Engineer: What is the target, and where does the binder sit?

Analyst: It is RraB, a ribonuclease E inhibitor from Paracoccaceae. The site spans strands and loops rich in alanines and acidic residues, plus a neighbouring helix. All the structures and binding effects we discuss are computed, not measured.

Engineer: The target sequence is: MSDHAELKRENAKILRKLAKELDLSQPREIEFAAAFPTREQAQQAADYLNARAQSRALRATVIAAGDDFDCVLRVHMVPDLYDITDIESVLAEATDRFDGFETAWDFPG

The starting design, an 84-residue minibinder, is: MPTYRIFPPRIRRDEDGRLRLVVSYRIHDEGKPPVSGSREADDEDEEAKRRLAREILSGPLERFLRRSPNVPARAAYRRLDALL

In silico complex, binder last:
């Protein structure tokens, strides 16, 4: 599990490159996901995150992804380095707690 | 046609405390068992990381990663592209 500082460093590289193509001062939908080997584990992570949500706009759901299951959180936000990294860190904690194997974020495809 | 799953590159700390950039993948080919694996680079070796990213993104997977409906696949593209 990468620590917060490592996540922030990697996210800074990503955002710097994206800033060359996009106006990052605008709010955008961002998808965060954590990957799990079973639907049950992904749902446990989603329930954990939803019980801790401080905003009704934040709601994690489970989506099948090939042979795996993603716990997906969609957030409408300015893609700020610190905010993205904080959310990714929370998702990484849930991943570790429920034996997942990756966290990720990107803009919707 | 085979399908690919590549997870976003991540940083792992090994037993000696050294940071490794790790790319994990799973390949599904019709009628065959899945094949899984990973590639690694020393996270402090920028040329090794660029070489890893270049190898992956110069192949047939680039389009699938960049346009995937799956968040981890798009994130893998983003992280690899950011190394170049």
């Amino acid at each position: 599990m990468s620590d917060h500082a490592e996540l922030k460093r990697e996210n800074a590289k990503i955002l710097r490159k994206l800033a060359k193509e996009l106006d990052l001062s605008q709010p955008r939908e961002i998808e965060f996901a954590a990957a799990f080997p079973t639907r049950e584990q992904a749902q446990q992570a989603a329930d954990y995150l939803n019980a801790r949500a401080q905003s009704r706009a934040l709601r994690a759901t489970v989506i099948a992804a090939g042979d795996d299951f993603d716990c997906v959180l969609r957030v409408h936000m300015v893609p700020d380095l610190y905010d993205i990294t904080d959310i990714e860190s929370v998702l990484a904690e849930a991943t570790d707690r429920f034996d997942g194997f990756e966290t990720a974020w990107d803009f919707p495809g | 046609m085979p399908t690919y799953r590549i997870f976003p590159p991540r940083i792992r700390r090994d037993e000696d405390g050294r940071l490794r950039l790790v790319v994990s993948y799973r390949i599904h080919d019709e009628g065959k068992p899945p094949v899984s694996g990973s590639r690694e680079a020393d996270d402090e070796d920028e040329e090794a990381k660029r070489r890893l990213a270049r190898e992956i993104l110069s192949g047939p997977l680039e389009r699938f990663l960049r346009r995937s409906p799956n968040v981890p696949a798009r994130a893998a593209y983003r992280r690899l592209d950011a190394l170049l």

What does P72F do in the binder's third helix?

Analyst: Predicted affinity rises sharply, and this becomes the best design so far. Proline touches only target D70 and A104. Phenylalanine keeps both and reaches target A33, A34, A35, E102 and T103. The small alanines probably leave a shallow surface that a broad ring can cover. Elsewhere, binder R5 gains a salt bridge to target D70, and binder R26 settles against target D68 and F101.

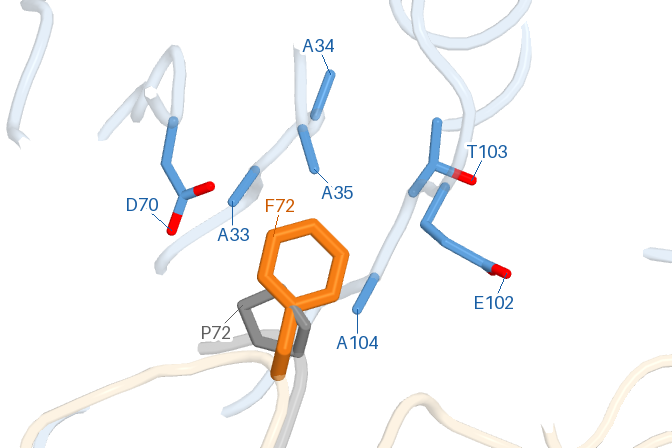
P72F beside target A33–A35, D70 and E102–A104, with the old side chain gray, the new one orange and target residues blue. Dashes in these pictures mark polar contacts in a single prediction; the text follows the consensus of the predictions, so the two can differ.

Engineer: With F72 carried forward, what about P8M in a loop?

Analyst: Predicted affinity falls. Proline rests on target A104, whereas methionine lies against target E102 and forms a backbone hydrogen bond with it. Binder R10 loses its salt bridge to that glutamate, and binder R26 loses its new packing. The rigid proline may help position the nearby strands.

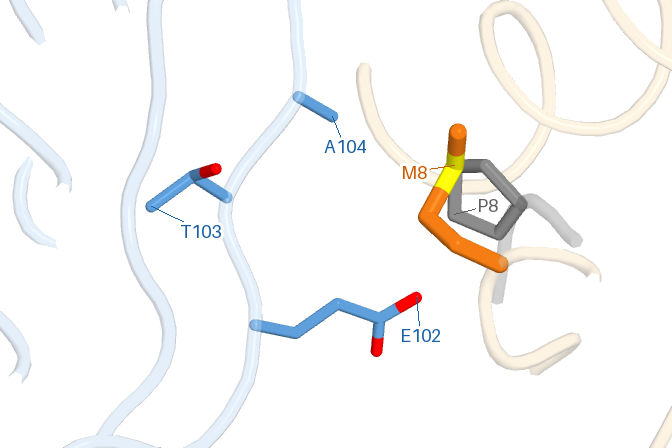
P8M beside target E102, T103 and A104.

Engineer: How does R12K+F72Y fare, in the second strand and third helix?

Analyst: The pair lowers predicted affinity. Lysine gives up the arginine's salt bridge to target E102. Tyrosine keeps most of the ring's contacts and adds hydrogen bonds to the target backbone at A34, A35 and E102. Burying a hydroxyl costs its bonds to water, so either substitution could be responsible.

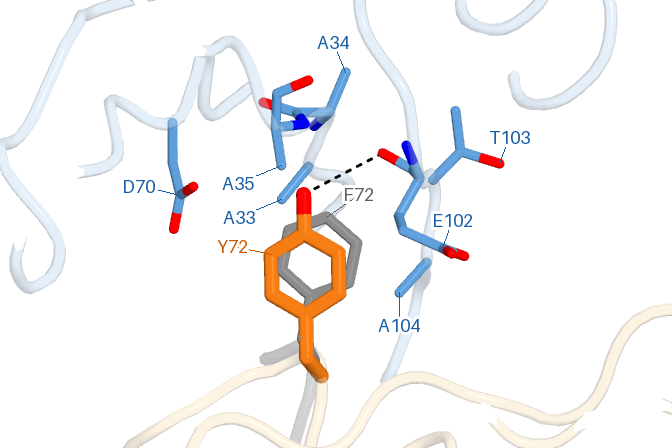
F72Y among target A33–A35, D70 and E102–A104.

Engineer: And H28D, in the third strand?

Analyst: There is a fall in predicted affinity. Histidine nestles against target G66 and D67. Aspartate retains a hydrogen bond to the backbone of D67, but loses the packing and brings a negative charge to an acidic loop, which probably repels it.

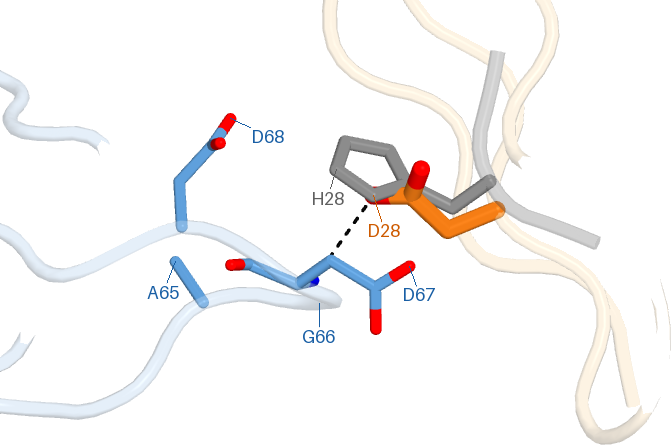
H28D beside target A65, G66, D67 and D68.

Engineer: What happens with R10P, in the second strand?

Analyst: Predicted affinity falls steeply. The arginine's salt bridge to target E102 disappears, and proline hardly reaches that residue. Binder R26 and H28 lose contacts too. Proline lacks a backbone amide hydrogen and fits strands poorly, so the damage may extend through the sheet.

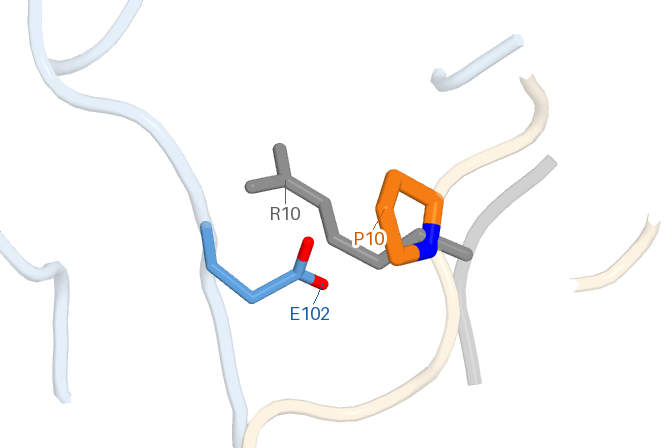
R10P near target E102, with the old binder laid onto the new pose.

Engineer: What about R10L+R74Y, which changes that position and the third helix?

Analyst: Predicted affinity holds about level, and neither substitution is kept. Leucine also loses the bridge to target E102. Tyrosine lies along target D106, P108 and G109, without the arginine's salt bridge to target E31 or hydrogen bond to the backbone of F107. This suggests that proline's cost goes beyond a lost charge, although the two substitutions here could offset each other.

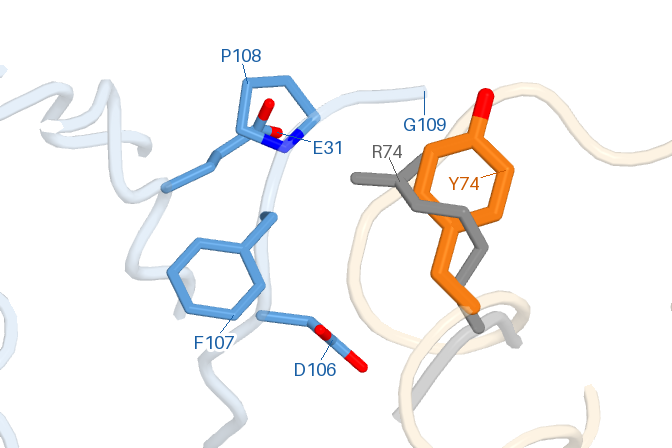
R74Y beside target E31 and D106–G109.

Engineer: What does R26M do in the third strand?

Analyst: It brings a large fall in predicted affinity. Arginine lies against target F101 and D68 and forms a salt bridge with the latter, while methionine only grazes them. This spot appears to need the positive tip as well as a long side chain.

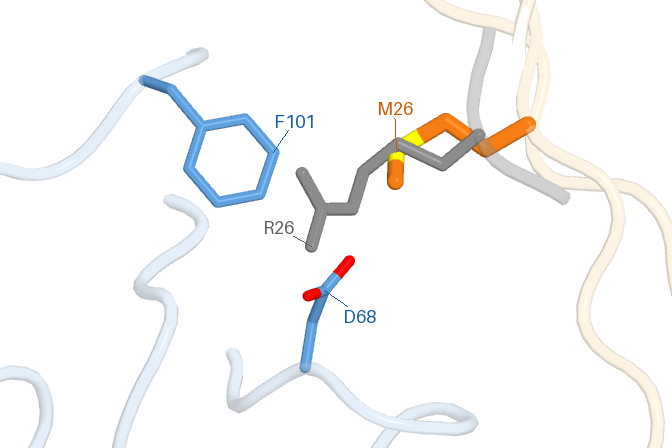
R26M beside target D68 and F101.

Engineer: And R5N+P34Y, in the first strand and a loop?

Analyst: Predicted affinity falls far below that of the best design so far. Binder R5 pairs with target D68 and D70, but asparagine finds no lasting contact. Tyrosine touches target D67, as proline does. Binder R26 and H28 also lose contacts with that acidic stretch. The missing salt bridges are a plausible cause, though this step does not isolate them.

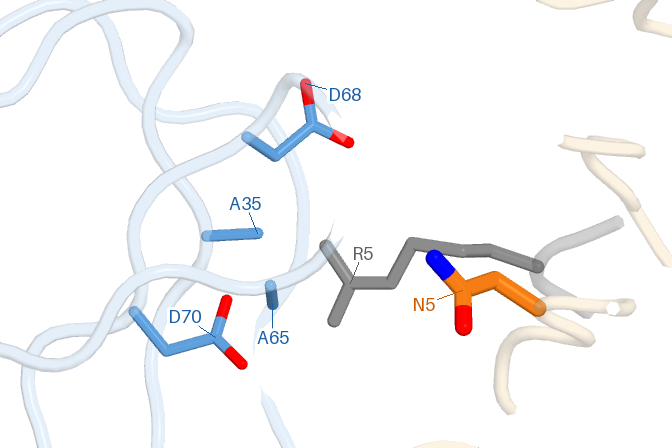
R5N near target A35, A65, D68 and D70.

Engineer: How does H28R+V71I turn out, in the third strand and third helix?

Analyst: Predicted affinity falls heavily. Arginine fails to hold the histidine's place on target G66 and D67, despite a charge that would seem to suit the loop. Isoleucine keeps the valine's contacts with target E31, A33 and W105, adding F32 and A104 but losing D106. Either change could contribute.

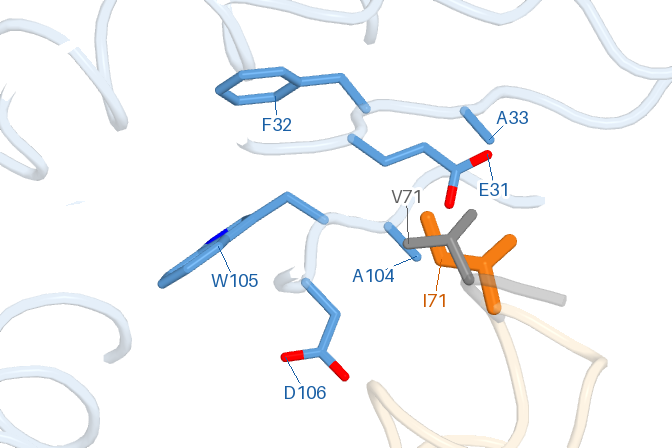
V71I among target E31–A33 and A104–D106.

Engineer: What comes of S36R+N70S, in the fourth strand and a loop?

Analyst: Predicted affinity rises, so both join P72F in the best design so far. Binder position 36 has no stable contact with the target before or after, and serine drops the hydrogen bond from binder N70 to target D70. The contacts do not explain the gain, and neither substitution can take the credit alone.

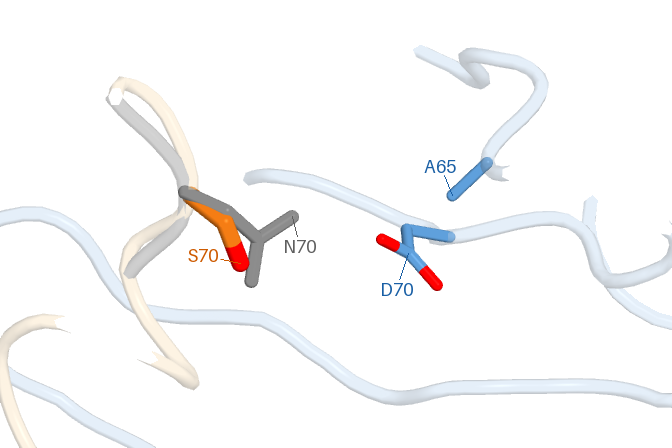
N70S near target A65 and D70.

Engineer: On that design, what does R78L+R79K do in the third helix?

Analyst: Predicted affinity falls. Both arginines form salt bridges with target D106, and neither replacement does. Leucine touches target I14 instead of L18. Lysine stays on target I14 but loses a hydrogen bond to the backbone of W105. Binder R74 picks up a bridge to target D106, apparently without making up the loss.

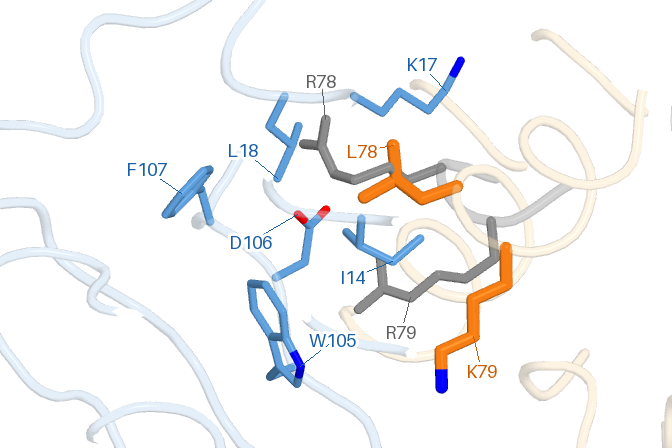
R78L+R79K beside target I14, K17, L18 and W105–F107.

Engineer: And R78Y on its own?

Analyst: The fall in predicted affinity is large. Tyrosine still rests on target L18 and D106, but cannot form the arginine's salt bridge, so packing alone seems insufficient. The ring may also fit awkwardly, since the pair containing leucine loses the same bridge at less cost.

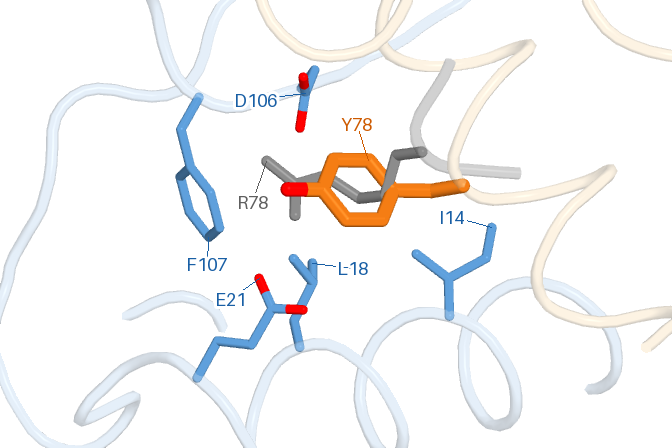
R78Y near target I14, L18, E21, D106 and F107.

Engineer: What is the effect of F72I?

Analyst: Predicted affinity falls sharply. Isoleucine touches target A33, A35 and A104, but misses A34, D70, E102 and T103. It is hydrophobic too, but its shorter, branched shape probably cannot cover this surface as the flat ring does.

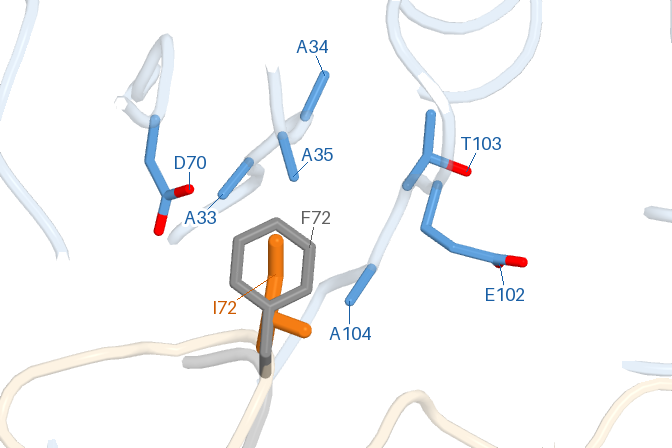
F72I among target A33–A35, D70 and E102–A104.

Engineer: How does V71I fare by itself?

Analyst: It lowers predicted affinity. Isoleucine retains the valine's contacts with target E31, A33, W105 and D106 and adds F32, so lost contacts are not the explanation. The extra carbon may crowd a snug fit. The steeper fall with H28R+V71I hints that H28R carries its own cost, though the parent designs differ.

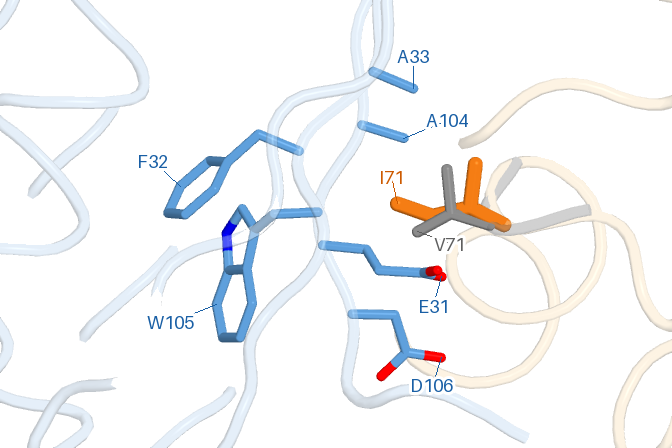
V71I beside target E31–A33 and A104–D106.

Engineer: What about F72T?

Analyst: Predicted affinity falls a long way. Of the surface under the ring, threonine reaches only target A104, and binder H28 loses its hydrogen bond to the backbone of target D67. A small polar side chain presumably leaves much of the alanine patch uncovered.

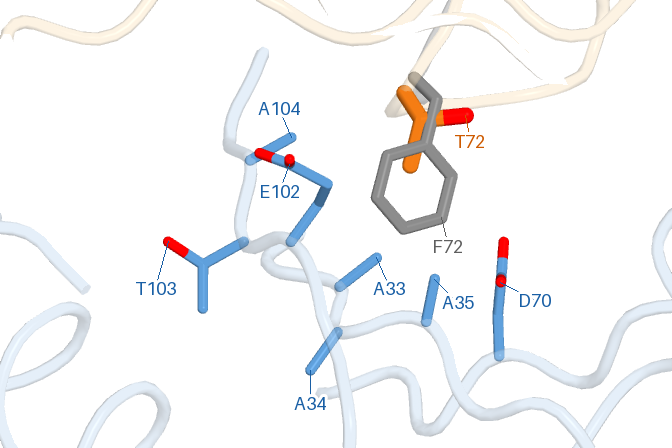
F72T among target A33–A35, D70 and E102–A104.

Engineer: And A82L, near the end of the third helix?

Analyst: Predicted affinity is essentially unchanged, and alanine stays. Alanine touches target K17. Leucine keeps that contact, reaches target I14 and adds a backbone hydrogen bond with K17. Extra contact at this edge seems to count for little.

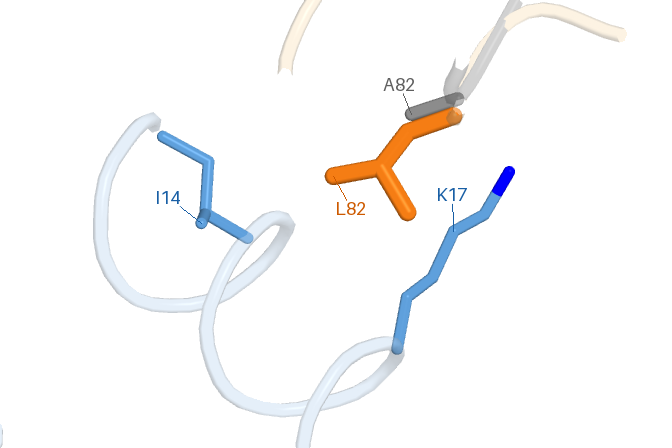
A82L beside target I14 and K17.

Engineer: What does H28E+R78F do?

Analyst: Together they make predicted affinity fall steeply. Glutamate keeps the hydrogen bond to the backbone of target D67, but loses the histidine's other contacts and sets one acid beside another. Phenylalanine lies on target L18 and D106 without the salt bridge. These changes echo H28D and R78Y, so both probably contribute.

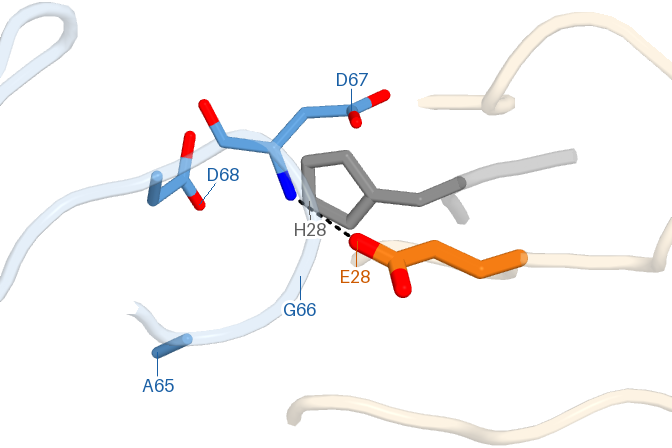
H28E beside target A65, G66, D67 and D68.

Engineer: Which design is best overall?

Analyst: The one carrying P72F+S36R+N70S. Its predicted affinity is far above that of the start, and its interface is modelled with confidence.

Its sequence is: MPTYRIFPPRIRRDEDGRLRLVVSYRIHDEGKPPVRGSREADDEDEEAKRRLAREILSGPLERFLRRSPSVFARAAYRRLDALL

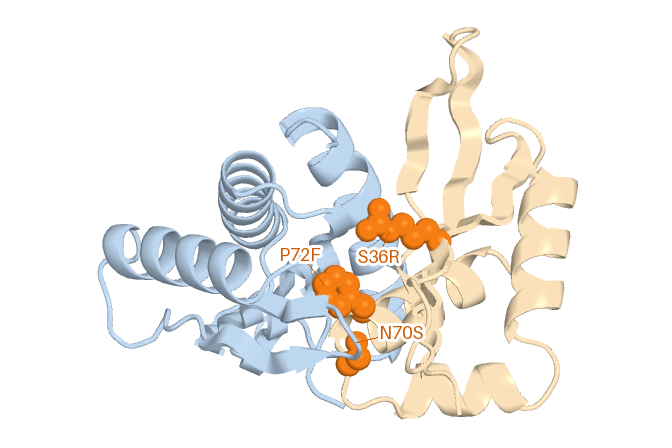
The final complex, with the target pale blue, the binder pale orange and the side chains changed by P72F+S36R+N70S as orange spheres.

Engineer: So what does this target want from a binder?

Analyst: The predictions favor a closely fitted hydrophobic centre surrounded by arginines. At binder position 72, phenylalanine over the target's alanine patch does far better than proline, isoleucine or threonine. Tyrosine appears only in a losing pair, so its own effect is uncertain. Next door at 71, valine is preferred to isoleucine.

Around that centre, they favor binder R26 against target D68 and F101, and binder R78 against target D106 and L18. Paired substitutions give less direct support to arginines at binder positions 5, 12 and 79, which meet target D68 and D70, E102, and D106 respectively. Positive charge alone does not seem enough: at binder position 28, histidine fits the acidic loop where arginine makes no lasting contact. Binder R36 and S70 are favored as a pair, for reasons the contacts leave open, while R10L+R74Y and A82L are tolerated without predicted gain.

The predictions argue against acids at binder position 28, proline in the strand at 10, methionine in place of the loop proline at 8, and trading the salt bridges at 26 or 78 for uncharged bulk.